Substitutions in a nanobody against diguanylate cyclase

Our target was a diguanylate cyclase from an Acidobacteriota bacterium, possibly just one domain of it: MLLDVDHFKQFNDSYGHEAGDIVLRELSGFLQSQIRREDIACRVGGEEFLLILPDTSLDVTRQRAEKLREESKRVSIQYGGRPLAGITLSMGVVVFPVHGTTCDVILRSADEALYQAKLQGRDCIVVAKPA

The starting nanobody, numbered sequentially rather than by an antibody scheme, was: QVQLQESGGGSVQAGGSLKLSCAASGRISGILLIGWFRQAPGQDREFVATITSYGRTNYADSVKGRFTISRDNAKNTGYLQMNSLKPEDTAVYYCAAIIALSPNPFNAYRYWGQGTQVTVSS

Predicted structure:
Amino acid sequence: MLLDVDHFKQFNDSYGHEAGDIVLRELSGFLQSQIRREDIACRVGGEEFLLILPDTSLDVTRQRAEKLREESKRVSIQYGGRPLAGITLSMGVVVFPVHGTTCDVILRSADEALYQAKLQGRDCIVVAKPA
Amino acid sequence: QVQLQESGGGSVQAGGSLKLSCAASGRISGILLIGWFRQAPGQDREFVATITSYGRTNYADSVKGRFTISRDNAKNTGYLQMNSLKPEDTAVYYCAAIIALSPNPFNAYRYWGQGTQVTVSS
């Protein structure tokens, strides 16, 4: 699954880049705490993360993604004695082999699904179309 | 046994350029992501740039417009072109990659290079 922090530029504009860096660090820690030993969570951009969940069905992947989306809203962060506004995530979900059989195809499908999640109003999950 | 081999580091004066390379060797089915990170003495490791298997790139704000990440999928190699270097760019630069070992792209692992020193003098 591919995920992105909603409105992160607006967050930085409101609270400053140091606050934004704290949010990304805390989100990274949260994601690492939610994955299993065989899973991979990595940052792929400024506010974008990739999660790889081996041997996981579409239904289970979607349930885990929805739990992550909901629980990320409860991550409480303070900066300079001031509580930061909560963040939300937009997410694109793919599974092998339904959504692709090569790295290029499956990552492109995830990126398209993430883009659709943003178009649908953010703070949601989109499962990619079958390849 | 998959290995990442970094090259291209060295010393240059401010305003100079360097090109880093990261070659993956071994039995590889695909490379989902190639990235560059750096660590200055006494600092945490910092994100620099990433490129996906289909060519989408991302950069840290501190390097945008000066650094360009690229990859050659046929050679399993990533590149970081560093232009207009500043003393603040002095760090050990690490290549990282997410590499699939089978036709299933989710049978993948994270690999790190050994690091290459970049020193920019004023």

Keep in mind that every structure and binding effect here was computed, and none was measured.

Design 1. We began with two substitutions in the binder's CDR1, Ile31 to Val and Leu33 to Ala. With both in place, the target was predicted to be engaged far worse than by the starting sequence, our first baseline. Ile31 had only grazed target Cys103, while Leu33 had rested against Val44 in a target loop. The variant could not be placed reliably on the target. Trimming leucine to a methyl group may have removed useful hydrophobic contact, but the two changes came together, so neither could take the blame alone. Both were dropped.

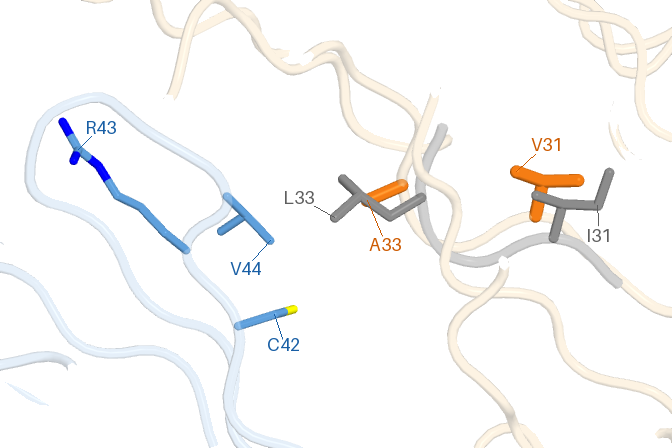
Binder Ile31 to Val and Leu33 to Ala near target Cys42, Arg43 and Val44, with old side chains gray, new ones orange and target residues blue. The close-ups each come from a single predicted structure, whose polar contacts are dashed; the text counts only contacts that most of the models share.

Design 2. Binder Arg110 to Leu, in CDR3, was flagged for a predicted loss of affinity. The arginine had made a hydrogen bond to the backbone of target Ala41, which a leucine side chain cannot do. That may have mattered in this sequence, although without a dependable model of the new complex the cause stayed uncertain. The baseline was unchanged.

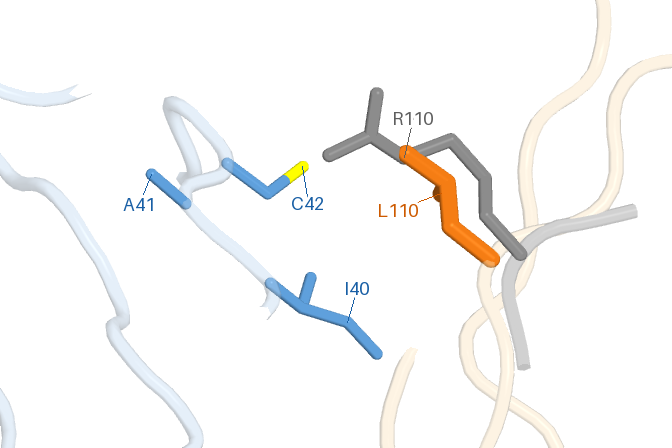
Binder Arg110 to Leu beside target Ile40, Ala41 and Cys42.

Design 3. For the variant taking binder Phe106 to Val, the computed strength of binding shrank. This CDR3 ring had lain against a hydrophobic patch formed by target Ile52, Val95, Phe96 and Ile106, and no convincing arrangement emerged with valine. Valine is also nonpolar, so the likely problem was reach: a short, branched side chain covers much less surface than a phenyl ring. Phe106 stayed.

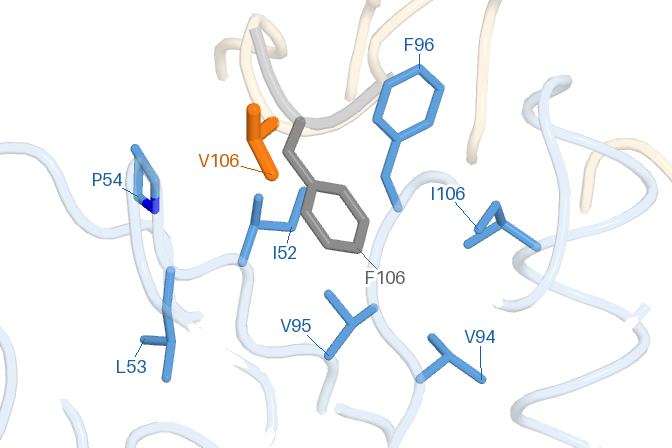
Binder Phe106 to Val among target Ile52, Val95, Phe96 and Ile106.

Design 4. Upon substitution of binder Asn58 to Arg, in CDR2, the complex was predicted to form more readily. Asparagine had touched target Val44 and Gly45 and hydrogen-bonded to the Val44 backbone. Arginine gave up that bond but still lay along both residues, and it reached target Glu48 and Asp111 to form salt bridges. The binder's framework Phe47 also gained contact with target Gly46. A long side chain with a positive tip seemed well suited to crossing this loop toward the acidic pair. This design became the baseline.

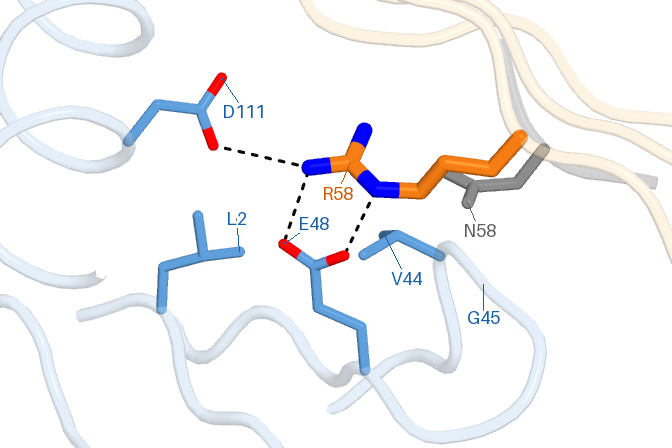
Binder Asn58 to Arg with target Val44, Gly45, Glu48 and Asp111.

Design 5. What binder Ile98 to Asn did to modelled binding, relative to the new baseline, was reduce it sharply. From CDR3, the isoleucine had pressed against Ile40 and Cys42 on a target strand. Asparagine is similar in size, but its amide needs hydrogen-bond partners that those side chains would probably fail to supply. The variant had no trustworthy bound structure, and Ile98 was retained.

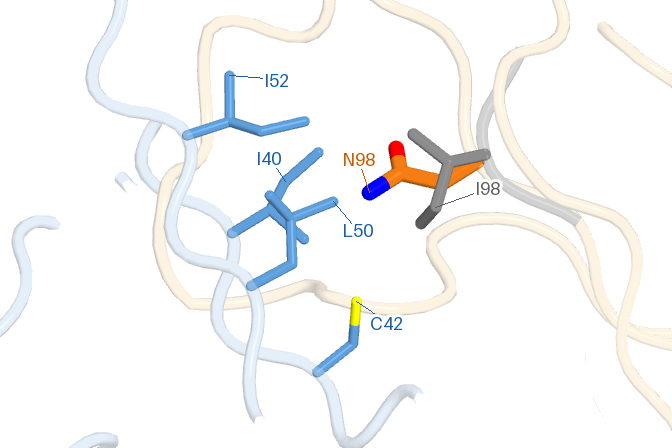
Binder Ile98 to Asn near target Ile40, Cys42, Leu50 and Ile52, with the variant laid onto the earlier design's pose.

Design 6. In the presence of binder Arg58 to Lys, predicted binding appeared greatly diminished. Lysine kept the positive charge that had paired with target Glu48 and Asp111, yet the binder's position became uncertain. Charge alone was apparently insufficient. Arginine reaches farther, and its flat guanidinium group donates hydrogen bonds in several directions, which may have suited this acidic site better. The baseline kept Arg58.

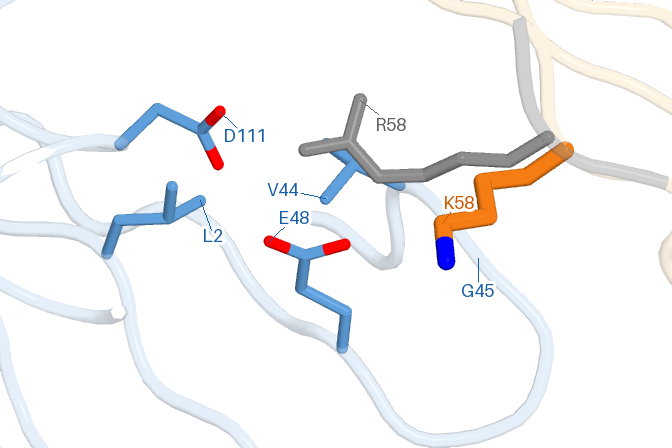
Binder Arg58 to Lys with target Val44, Gly45, Glu48 and Asp111.

Design 7. With binder Arg56 changed to His in CDR2, the target was expected to be held far more weakly than by the baseline. Arg56 had formed salt bridges with target Glu48 and Asp111 and had also leaned against the latter. Histidine managed only a hydrogen bond to Asp111. Being shorter and mostly uncharged at neutral pH, it was probably a poor match for the acidic pair, even with the binder's Arg58 still present. The substitution was discarded.

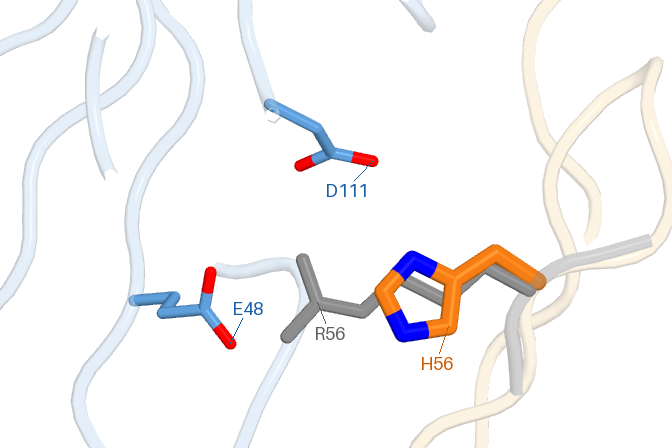
Binder Arg56 to His beside target Glu48 and Asp111.

Design 8. The pairing of binder Ile31 to Leu with Arg110 to Leu was flagged for a predicted gain in affinity. Position 31 had no consistent contact with the target before or after. Leu110 lost the hydrogen bond to the target's Ala41 backbone and merely brushed target Ile40 and Cys42, so the contacts did not explain the gain. Recall that Arg110 to Leu alone had fared worse in design 2. Here it was accompanied by both Leu31 and Arg58, and we could not tell what made the difference. Both new leucines entered the baseline.

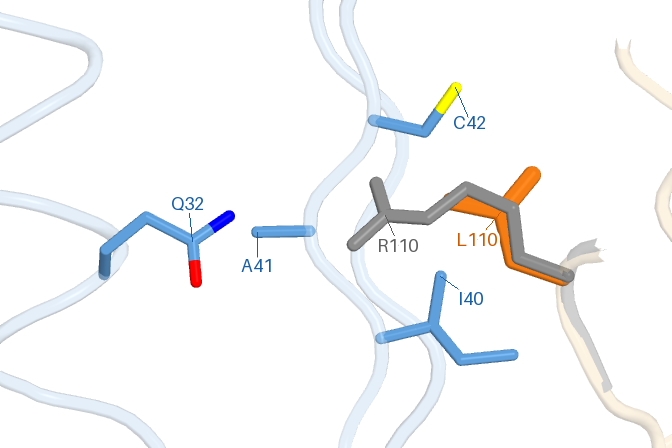
Binder Arg110 to Leu near target Gln32, Ile40, Ala41 and Cys42.

Design 9. For binder Ser102 to Gly, the modelled strength of binding persisted at about the baseline level. Neither residue at this CDR3 position made lasting contact with the target, which may be why removing the hydroxyl and freeing the backbone mattered so little. Elsewhere, binder Leu110 settled against target Ile40 without evident benefit. Ser102 was kept.

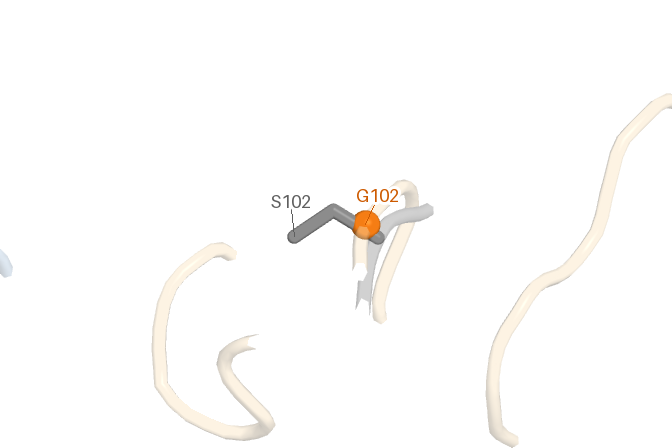
Binder Ser102 to Gly, with no target residue close enough to be drawn.

Design 10. Upon reversion of binder Arg58 to Asn, the complex was computed to form far less readily. The short, neutral amide could not replace the salt bridges to target Glu48 and Asp111, and no reliable binding mode was found. Notice that asparagine had been compatible with a defined interface in the starting design. The binder, now carrying Leu31 and Leu110, may have come to depend more on Arg58, which stayed.

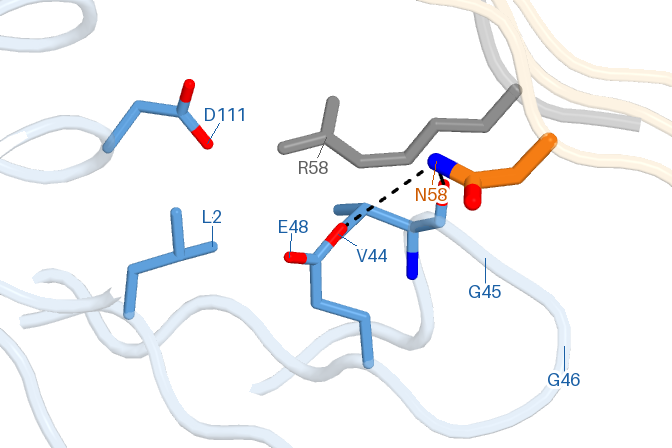
Binder Arg58 to Asn with target Val44, Gly45, Glu48 and Asp111.

Design 11. The effect of binder Pro105 to Glu was to reduce predicted binding severely. This CDR3 proline had nestled against target Phe96 and Cys103, whereas the variant could not be positioned with any certainty. Glutamate would bring a charge to a largely nonpolar surface and would also release proline's restraint on the loop backbone. Either could have accounted for the loss, and Pro105 remained.

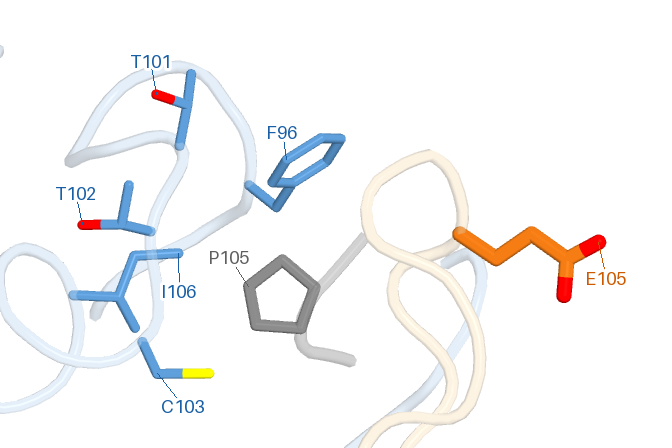
Binder Pro105 to Glu near target Phe96, Cys103 and Ile106, with the variant laid onto the earlier design's pose.

Design 12. With binder Thr52 to Phe in place, the target was predicted to be engaged better than by the baseline. The small CDR2 threonine had scarcely reached target Leu107, but phenylalanine lay against both Leu107 and Val44, linking a target helix and loop. There was some give nearby: binder Arg56 lost its close packing with target Asp111, as did binder Arg58 with target Val44 and Glu48. The added hydrophobic contact presumably outweighed those losses. Phe52 joined the baseline.

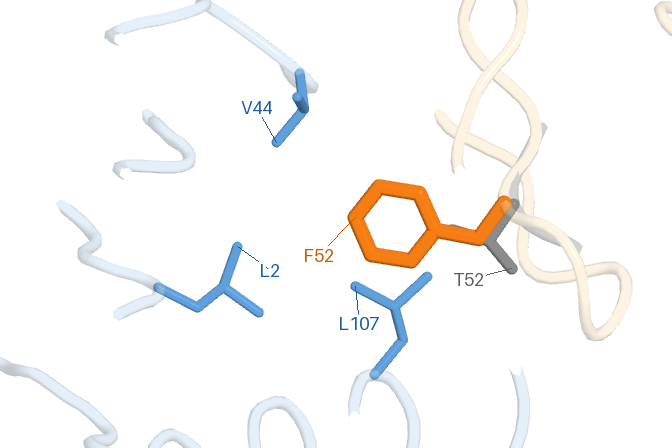
Binder Thr52 to Phe with target Leu2, Val44 and Leu107.

Design 13. In the presence of binder Asn104 to Ser, computed binding appeared much weaker. The CDR3 asparagine had rested on target Phe96, while the shorter serine found no stable partner. The binder's Ile98, Pro105 and Phe106 also lost contact with target Ile40, Cys103 and Ile52, respectively, although binder Leu110 picked up Ile40. Such scattered losses suggested that Asn104 helped seat the whole loop, and it was retained.

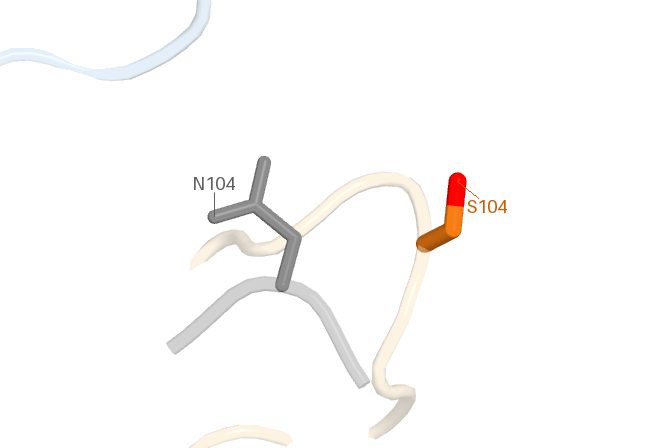
Binder Asn104 to Ser, with the old binder laid onto the new pose and no target residue near enough to draw.

Design 14. Binder Leu32 to Ile, in CDR1, drew a flag for lower predicted affinity. Both side chains sat against target Cys103 and Leu107, so the contacts offered no explanation. Isoleucine branches closer to the backbone and may have fitted the helix surface less comfortably, but that was only a guess. The baseline kept Leu32.

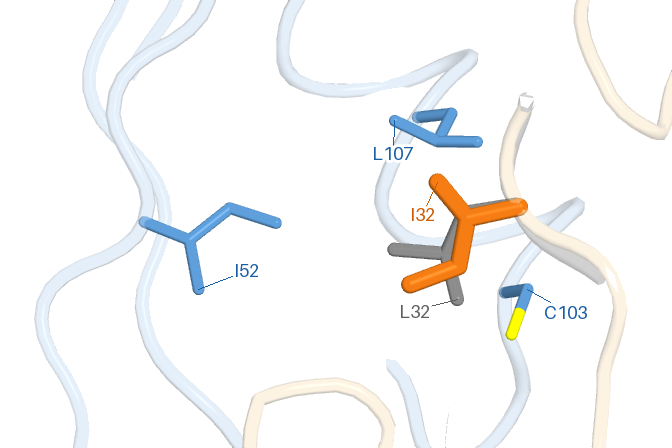
Binder Leu32 to Ile near target Ile52, Cys103 and Leu107.

Design 15. For binder Phe52 to Ala, the expected strength of binding fell. Alanine lost target Val44 and only skimmed Leu107. The binder's Arg56 and Arg58 recovered the packing they had given up in design 12, yet this did not compensate. With threonine and alanine both trailing phenylalanine, the position seemed to reward enough bulk to reach both hydrophobic target residues. Phe52 stayed.

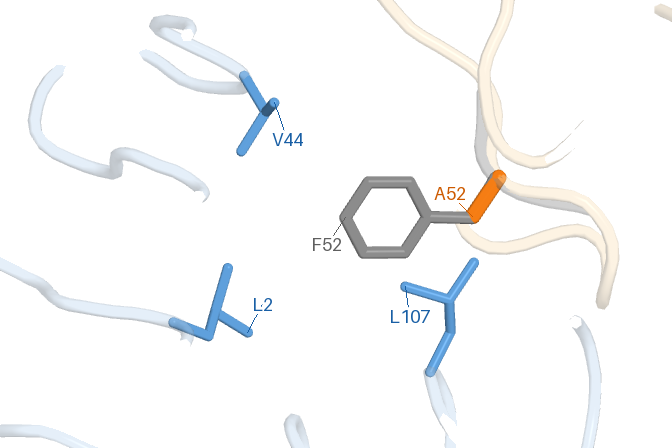
Binder Phe52 to Ala with target Leu2, Val44 and Leu107.

Design 16. Upon substitution of binder Asn104 to Lys, the modelled complex formed much less readily. Lysine failed to keep the contact with target Phe96. Binder Pro105 again came away from target Cys103, and binder Phe106 from target Val95, while binder Leu110 gained target Ile40. A shorter and a longer replacement had now both disturbed CDR3, hinting that asparagine's particular shape supported the loop. Lysine was not carried forward.

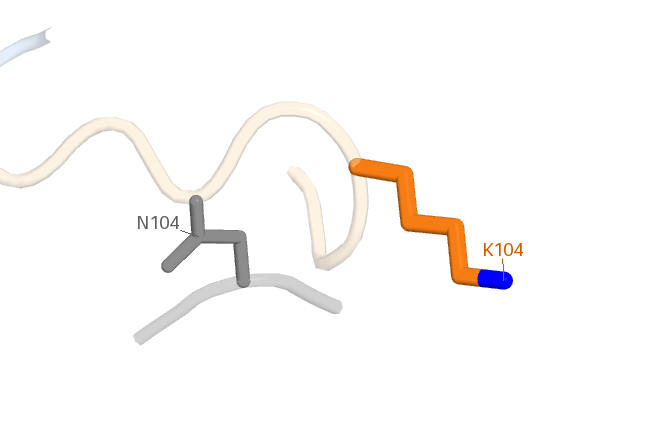
Binder Asn104 to Lys, with the old binder laid onto the new pose and no target residue near enough to draw.

Design 17. What binder Ser102 to Gly did to predicted binding, now on the baseline containing Phe52, was essentially nothing. Once more, neither residue engaged the target consistently. Binder Pro105 gained contact with target Thr102, and binder Leu110 with target Ile40, a reminder that extra contacts need not improve a design. The serine stayed.

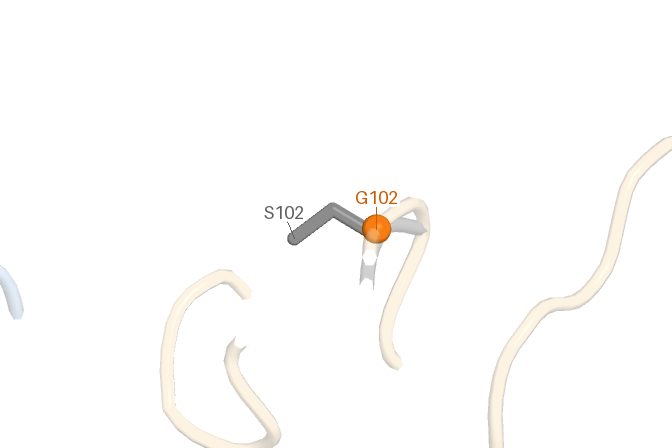
Binder Ser102 to Gly, with no target residue within drawing range.

Design 18. In the presence of binder Ile99 to Val, computed binding appeared about unchanged. Unlike its CDR3 neighbor Ile98, this position had no persistent target contact with either side chain. Valine preserved the branched, nonpolar character while removing a single carbon, which the loop seemed to tolerate. The baseline was left as it stood.

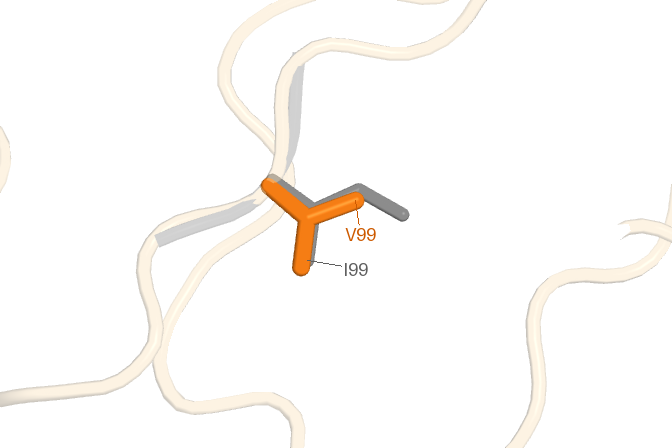
Binder Ile99 to Val, with no target residue close enough to be drawn.

The best overall was therefore design 12, which carried Ile31 to Leu, Thr52 to Phe, Asn58 to Arg and Arg110 to Leu. It was predicted to bind far better than the starting nanobody, and its interface was modelled with confidence. Its sequence was: QVQLQESGGGSVQAGGSLKLSCAASGRISGLLLIGWFRQAPGQDREFVATIFSYGRTRYADSVKGRFTISRDNAKNTGYLQMNSLKPEDTAVYYCAAIIALSPNPFNAYLYWGQGTQVTVSS

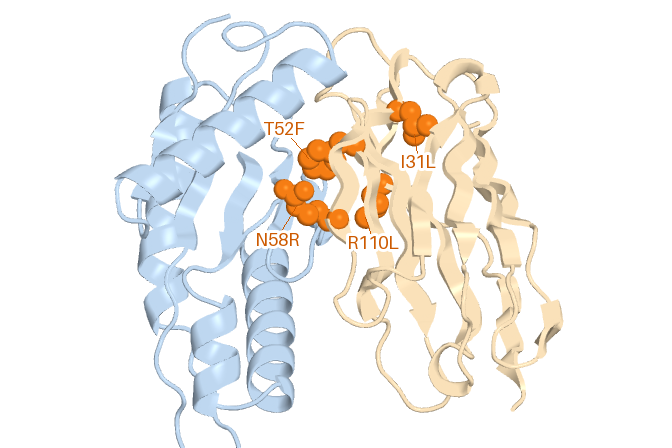
The whole final complex, with the target pale blue, the binder pale orange and the side chains that differ from the start as orange spheres.

So what did this target want from a binder? At its acidic pair, Glu48 and Asp111, the predictions favored arginine at binder positions 56 and 58. In the final model, Arg56 formed salt bridges with both acids and Arg58 with Glu48. Next door, the predictions favored a large hydrophobic side chain at binder position 52, spanning target Val44 and Leu107, and leucine at binder position 32 against target Cys103 and Leu107.

In CDR3, they favored nonpolar contact from a well-seated loop. Binder Ile98 covered target Ile40, Cys42 and Ile52, while binder Asn104, Pro105 and Phe106 gathered around target Phe96. The binder's Thr50, Ser53 and Tyr54 added hydrogen bonds, and its framework Phe37, Asp44 and Phe47 also met the target, but none of these was varied. Leucines at binder positions 31 and 110 were favored as a pair, for reasons that remained unclear, and positions 99 and 102 tolerated the small changes tried.

The things to avoid in the binder, by these predictions, were replacing Arg56 or Arg58 (even lysine failed at 58), putting a polar residue at 98 or a charge at 105, shrinking the rings at 52 and 106, exchanging Asn104, and trimming 31 and 33 together. Even conservative substitutions could be costly where the binder met this target.